# Single substitutions in a nanobody designed against HrpB1/HrpK

The target is the Burkholderia type III secretion protein HrpB1/HrpK, or possibly one domain of it.

Target sequence: MMELLTELPADAPAMAQAIIEHIEANELDEAEALLARMHDVYPETREVHVFAVTIALVRGRPHEAWQIVNGLPDDRAPELKAICLKVLDDPSWHGYATAHEDSTDPYVRLAMRRLLERD

Starting nanobody, numbered sequentially along the chain: QVQLVESGGGLVQPGGSLRLSCAASGFTKSLYEMAWFRQAPGKEREGVSWLKLGSGRTTYVDSVKDRFTISRHNANNTVYLQMNMLKPEDTAIYYCAARTMLPLDIYRGEYVYWGQGTQVTVSS

In silico complex, binder last:
Amino acid sequence: MMELLTELPADAPAMAQAIIEHIEANELDEAEALLARMHDVYPETREVHVFAVTIALVRGRPHEAWQIVNGLPDDRAPELKAICLKVLDDPSWHGYATAHEDSTDPYVRLAMRRLLERD
Amino acid sequence: QVQLVESGGGLVQPGGSLRLSCAASGFTKSLYEMAWFRQAPGKEREGVSWLKLGSGRTTYVDSVKDRFTISRHNANNTVYLQMNMLKPEDTAIYYCAARTMLPLDIYRGEYVYWGQGTQVTVSS
Repeated sequence: MMELLTELPADAPAMAQAIIEHIEANELDEAEALLARMHDVYPETREVHVFAVTIALVRGRPHEAWQIVNGLPDDRAPELKAICLKVLDDPSWHGYATAHEDSTDPYVRLAMRRLLERD
Repeated sequence: QVQLVESGGGLVQPGGSLRLSCAASGFTKSLYEMAWFRQAPGKEREGVSWLKLGSGRTTYVDSVKDRFTISRHNANNTVYLQMNMLKPEDTAIYYCAARTMLPLDIYRGEYVYWGQGTQVTVSS
């Protein structure tokens, strides 16, 4: 959690924390509205997909979650792609997980090892 | 709304058996592991048993190995803890807990979702 927040500009960490709190309270419309505002105020945060994907998954819309990330380059957000595919019961998630289980990015590595049940 | 609801606790004599149930709802296919924890009076909460929902792999703390069995219902997200050869030291509130593959939950690394607990009392 802290690692995710420390990569954000200036006041964006406070907005991100508020988005997390809305998601935890199941206030998903509020979370989406604040996410949109964060992207407007800090355009560089549009590269951060974890919130939009999580919101779509919590809404029970895994196809929408997949659409957020499926067009990204192969080296972008592989853990989010793998999670979406696994929730969709698409077996291609396994290829993403095995390709990245030793990633130098500790979050990607944790996510992939969790999906493979090797954490 | 995400919920874990335990049931099946009660009073039992030493050597007896109980079966606990945990019904999970609202997880939208993101559920990856379910577990049982327990907390005896005056003690810290401890893990008891874990079930990976993908593989079916199970793990147990040494003190309950060969006496307790964690399992799942084939058709839904209900997990059971069959507790045999119960001892007074098994007396505790038993909690169901879950981990998901939701991206934000992975960042947290710990169990986030908990049931209300069900009391198990082993007493002569």

All structures and outcomes described here are computed predictions, and none has been tested experimentally.

## Round 1: T100Y

The change T100Y, in the binder's CDR3, is expected to hurt severely. Thr100 makes no lasting contact with the target, yet with tyrosine in its place the nanobody can no longer be positioned reliably. The contacts do not explain this, although a bulky ring might disturb the shape of the loop. The starting design remains the parent sequence, the best design so far and the basis for the next change.

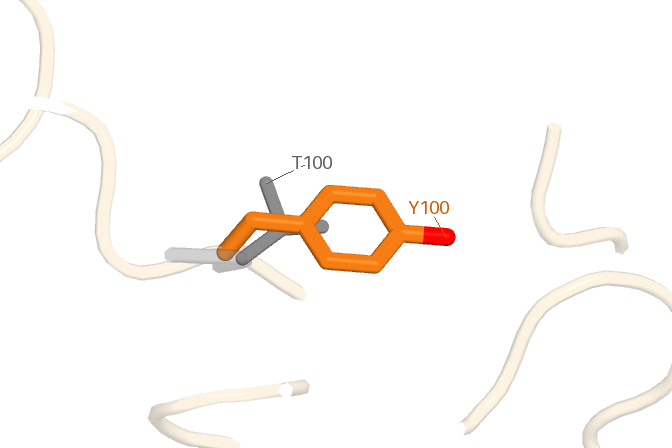
T100Y laid onto the parent's pose, with the old side chain gray, the new one orange and no target residue (blue in these close-ups) near enough to be drawn. Each close-up shows one of several predicted models, with close polar atoms joined by dashes; the description keeps to bonds found in a majority of the models.

## Round 2: D105Y

Replacing CDR3 Asp105 with tyrosine is expected to help. The aspartate only grazes target Arg114, whereas the tyrosine rests against target Glu24. An uncharged ring plausibly suits this acidic neighbor better than a carboxylate would. Nearby, binder Ile106 trades target Leu110 for Arg114 and Leu115, and binder Met101 leaves target Val87. Binder Arg99 also no longer lies close to the similarly charged target Arg114, so part of the benefit may be indirect. D105Y is carried into the parent sequence.

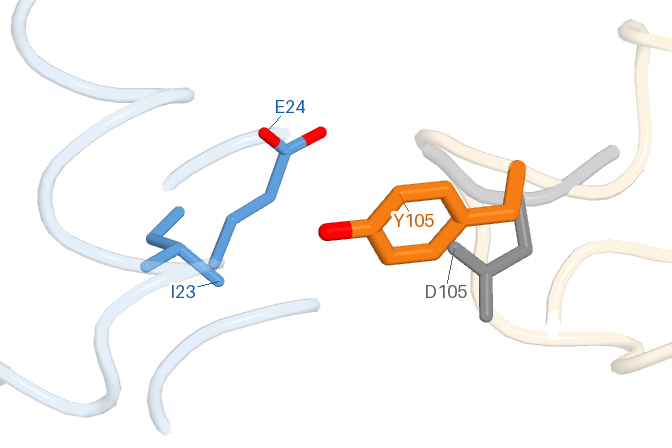
D105Y with target Ile23 and Glu24.

## Round 3: G54L

In CDR2, G54L is expected to hurt. The backbone of Gly54 forms a hydrogen bond with target Glu117. With leucine, the nanobody sits differently, and the residue instead meets target Pro13, Ala16 and Gln17, its backbone bonding to Gln17. The original arrangement probably depends on the small size or flexibility of glycine, and the new contacts do not make up for its loss. Gly54 is retained.

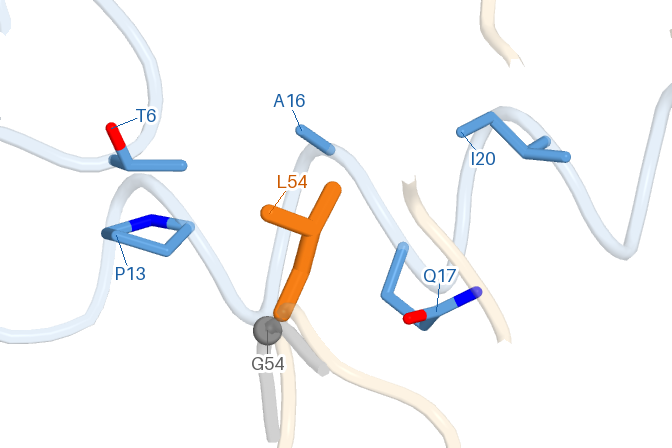
G54L with target Thr6, Pro13, Ala16, Gln17 and Ile20, the old binder laid onto the new pose.

## Round 4: Y32N

Y32N, in CDR1, is expected to make little difference. The tyrosine lies against target Arg114, while the shorter asparagine only brushes target Arg114 and Glu117. The ring's contact therefore appears dispensable. The parent sequence keeps Tyr32.

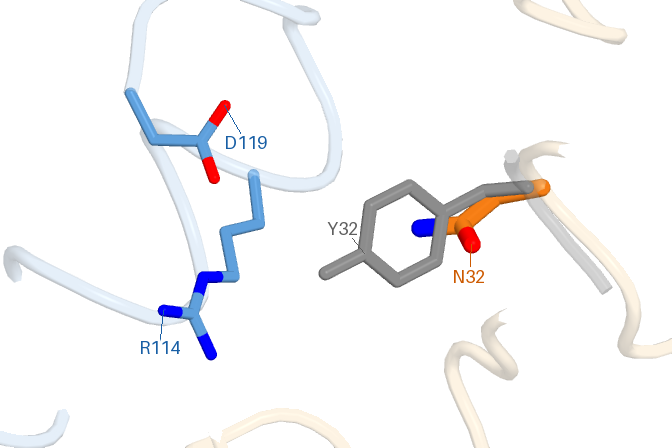
Y32N with target Arg114 and Asp119.

## Round 5: L104I

The change L104I, in CDR3, is expected to help. Leu104 sits among target Ile20, Val50, Phe51 and Thr54, a largely hydrophobic helical surface. Isoleucine exchanges Val50 for Ile23, keeps the other neighbors and adds a hydrogen bond from its backbone to Thr54. Binder Pro103 now reaches target Val50 and Val53, and binder Tyr107 reaches target Glu79, although binder Ile106 loses target Leu115.

Because leucine and isoleucine are isomers, the gain probably comes from shape: branching closer to the backbone may seat this stretch of the loop more snugly. L104I joins D105Y in the parent sequence.

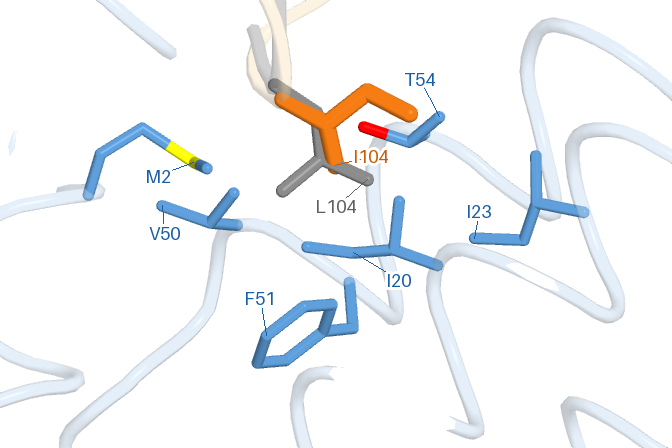
L104I with target Met2, Ile20, Ile23, Val50, Phe51 and Thr54.

## Round 6: R99K

Little effect is expected from R99K, near the start of CDR3. Arg99 has only a glancing contact with target Asp119, and lysine has no persistent partner. The positive charge is preserved and little contact is at stake, which fits the neutral outcome. The change is not adopted.

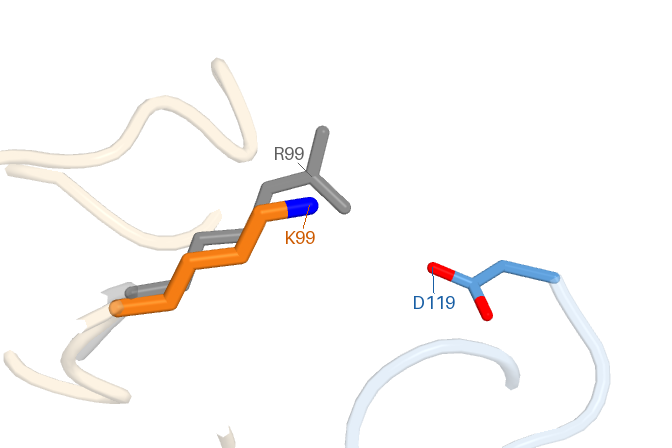
R99K with target Asp119.

## Round 7: Y32W

Enlarging CDR1 Tyr32 to tryptophan is expected to hurt. Both rings lie against target Arg114, and the differences appear in CDR3. Binder Arg108 gains a backbone hydrogen bond to Arg114, but Ile106 loses contact with that residue and Ile104 loses its backbone bond to target Thr54. Since the smaller asparagine is tolerated here, the likely problem is excess bulk that unsettles CDR3. Tyr32 stays.

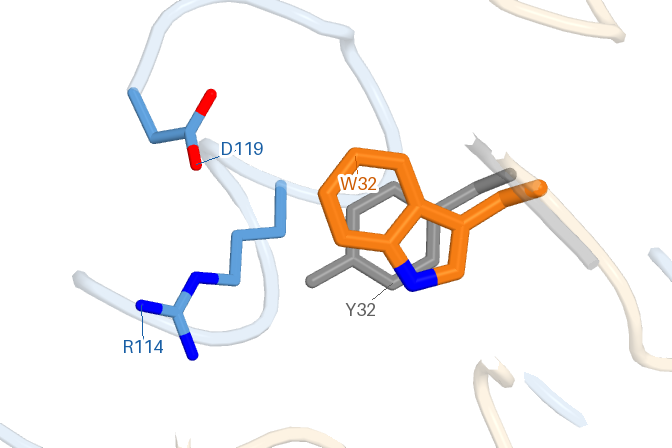
Y32W with target Arg114 and Asp119.

## Round 8: F27V

F27V, also in CDR1, is expected neither to help nor to hurt appreciably. Phenylalanine contacts target Leu57 and Val87, whereas valine touches target Val58, and binder Tyr32 comes away from target Arg114. One hydrophobic contact seems able to stand in for another here, without any need for an aromatic ring. The parent sequence is unchanged.

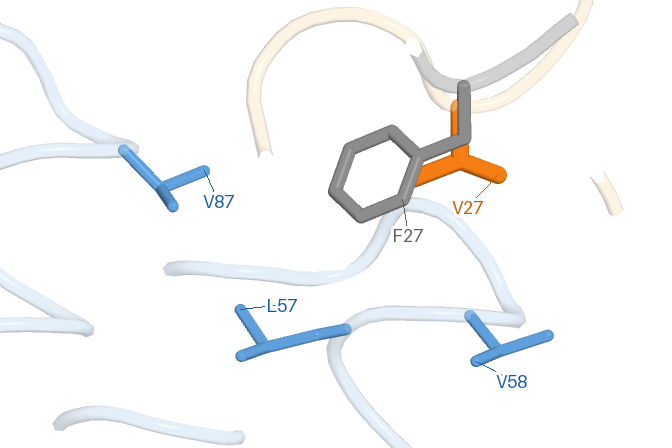
F27V with target Leu57, Val58 and Val87.

## Round 9: S55H

With S55H in CDR2, the design is expected to fare about as well as before. Ser55 bonds to target Glu117 through both its backbone and its hydroxyl group. Histidine preserves this pattern, adds a hydrogen bond to the glutamate's backbone and leans against the residue. These additions bring no clear predicted gain, perhaps because polar contacts on an exposed loop compete with water. Ser55 is kept.

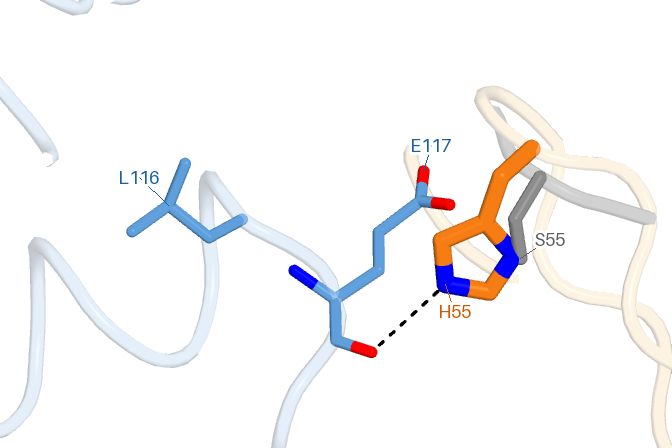
S55H with target Leu116 and Glu117.

## Round 10: S55N

A second change at this CDR2 position, S55N, is also expected to have little effect. Asparagine keeps the backbone hydrogen bond to target Glu117 but replaces serine's side-chain bond with simple packing. The backbone bond is common to serine, histidine and asparagine, suggesting that it matters more than the choice of polar side chain. Serine again remains.

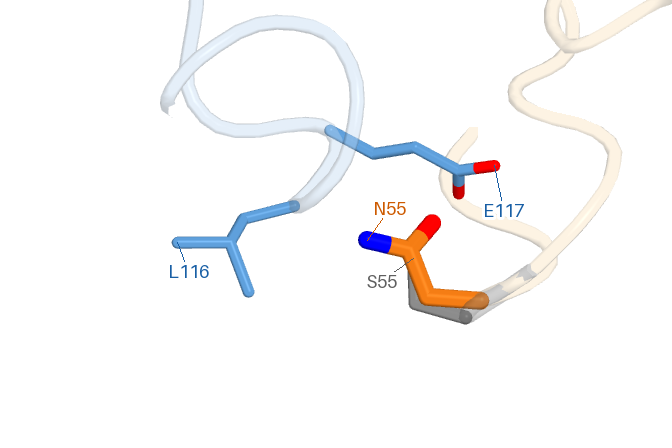
S55N with target Leu116 and Glu117.

## Round 11: P103E

The CDR3 change P103E is expected to hurt badly. Pro103 nestles among target Val50, Val53, Thr54, Leu80 and Ile83, and the glutamate variant yields no dependable arrangement of the complex. Burying a charge in such nonpolar surroundings is costly, and removing proline also frees the loop's backbone. Either effect could be responsible, and this variant cannot separate them. The parent sequence retains Pro103.

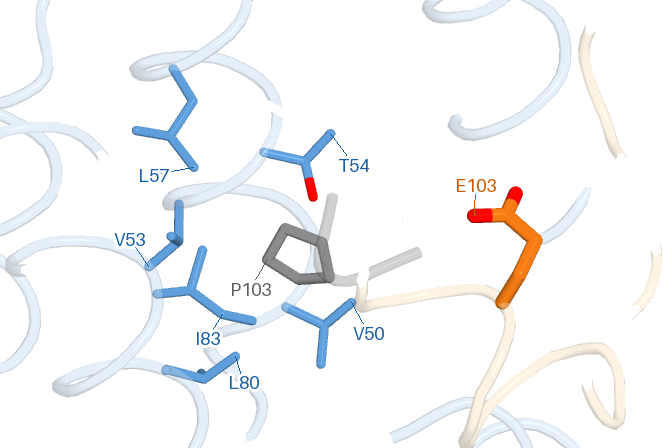
P103E laid onto the parent's pose, with target Val50, Val53, Thr54, Leu57, Leu80 and Ile83.

## Round 12: M101D

Exchanging CDR3 Met101 for aspartate is expected to hurt. Methionine lies across target Ile83, Lys86 and Leu115. Aspartate forms a salt bridge with Lys86 and still touches Leu115, but gives up Ile83. Binder Pro103 also loses target Val53, Ile104 loses its backbone bond to target Thr54, and Tyr32 parts from target Arg114. The charge pair apparently cannot replace a long nonpolar side chain that helps seat the loop. The change is discarded.

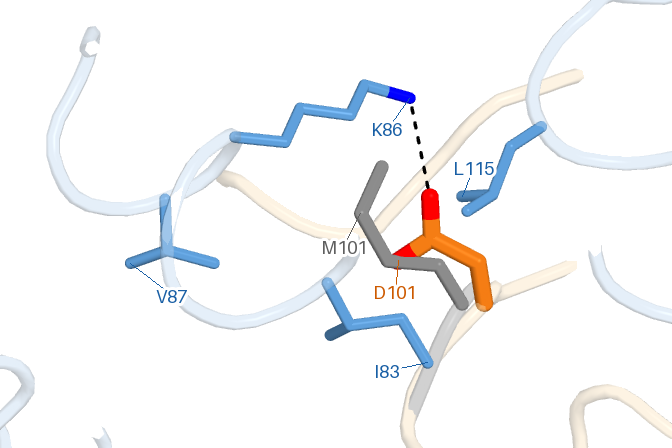
M101D with target Ile83, Lys86, Val87 and Leu115.

## Round 13: Y105I

Y105I, in CDR3, is expected to hurt greatly. In the current parent sequence, Tyr105 both rests on target Glu24 and forms a hydrogen bond with it, while isoleucine holds no stable contact. Binder Pro103 slips from target Val50 and Val53 toward Leu57, and Tyr32 loses target Arg114. New contacts of binder Phe27 with target Gly60 and binder Met101 with target Val87 do not compensate.

Both aspartate and isoleucine fare worse than tyrosine, so merely removing the negative charge seems insufficient. The position probably benefits from tyrosine's reach and polar tip, and Tyr105 is retained.

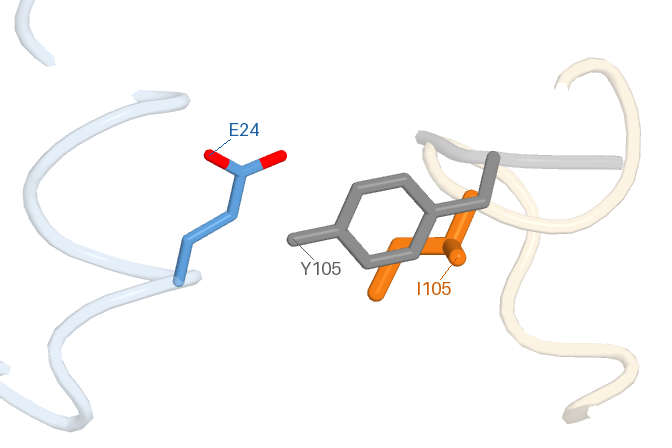
Y105I with target Glu24.

## Round 14: L53G

Trimming CDR2 Leu53 to glycine is expected to hurt considerably. Leucine makes only marginal contact with target Glu117 and glycine has no lasting contact, but the effects spread to the other loops. In CDR1, Phe27 loses target Leu57 and Val87, and Lys29 loses its salt bridge with target Asp89. In CDR3, Thr100 gains a backbone bond to target Arg114, while Arg99 presses against that arginine, bringing like charges together. Leu53 may therefore support the nanobody's own loop structure. It stays in the parent sequence.

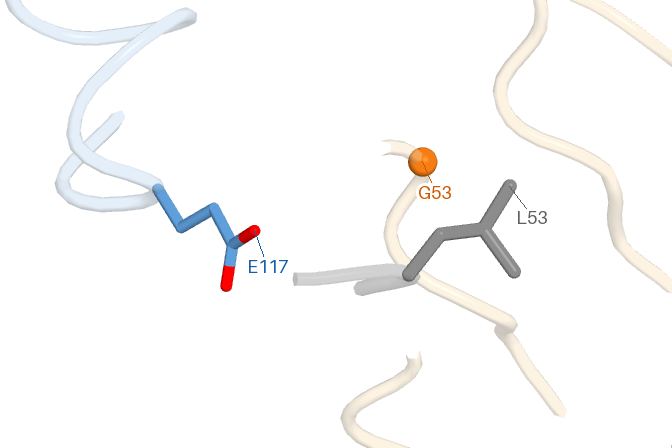
L53G with target Glu117.

## Round 15: R108H

The CDR3 change R108H is expected to leave the design much as it is. Arg108 forms a salt bridge with target Glu24 in the starting design, but in the parent sequence it only skims target Met2 and Arg114. Histidine likewise just grazes Arg114, so little is lost or gained. The change is not carried forward.

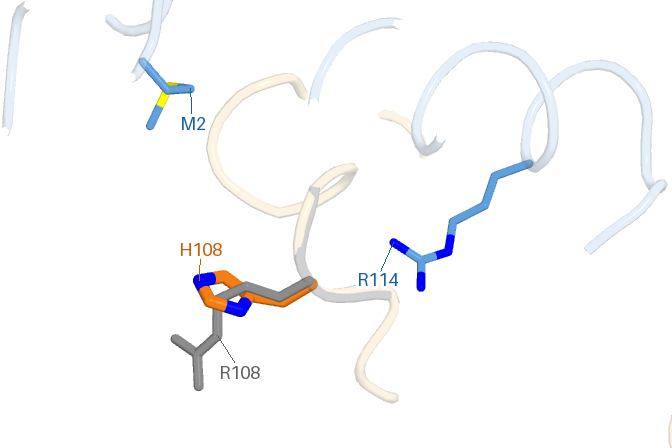
R108H with target Met2 and Arg114.

## The resulting design and the target's preferences

The best design carries L104I and D105Y. It is predicted to be far better than the starting nanobody, and its interface is modelled with confidence.

Final sequence: QVQLVESGGGLVQPGGSLRLSCAASGFTKSLYEMAWFRQAPGKEREGVSWLKLGSGRTTYVDSVKDRFTISRHNANNTVYLQMNMLKPEDTAIYYCAARTMLPIYIYRGEYVYWGQGTQVTVSS

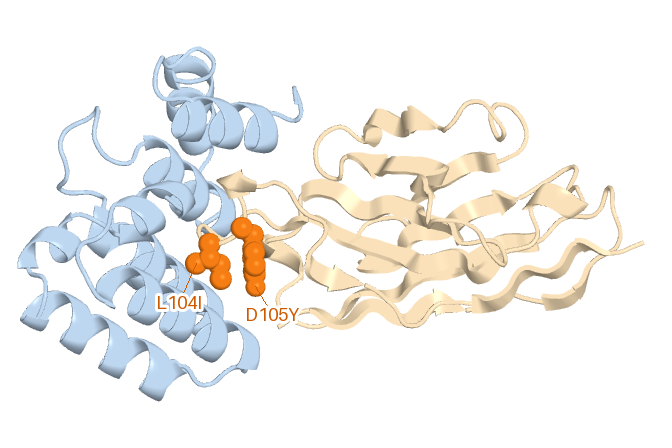
The final complex, with the target pale blue, the binder pale orange and the side chains changed from the start as orange spheres.

The predictions favor a binder whose CDR3 lays nonpolar side chains along the target's helices. This means a long hydrophobic residue at binder position 101 against target Ile83, Lys86 and Leu115, proline at 103 among target Val50, Val53 and Leu80, and isoleucine at 104 beside target Ile20, Ile23, Phe51 and Thr54. Tyrosine is preferred at 105, where it meets target Glu24. Binder Leu102, Ile106 and Tyr107 extend this surface, although they are not varied here.

Around this core, the modelled interface uses backbone hydrogen bonds from binder Gly54 and a polar residue at 55 to target Glu117. Salt bridges from binder Lys29 and Lys52, also not varied, reach target Asp89 and Asp119. Binder positions 27, 55, 99 and 108 tolerate the substitutions tried, as does 32 when its side chain shrinks.

The predictions argue against acidic residues at binder positions 101 and 103, aspartate or isoleucine at 105, and added bulk at 32, 54 or 100. They also favor keeping Leu53, which, like Thr100, appears important despite having almost no contact with the target.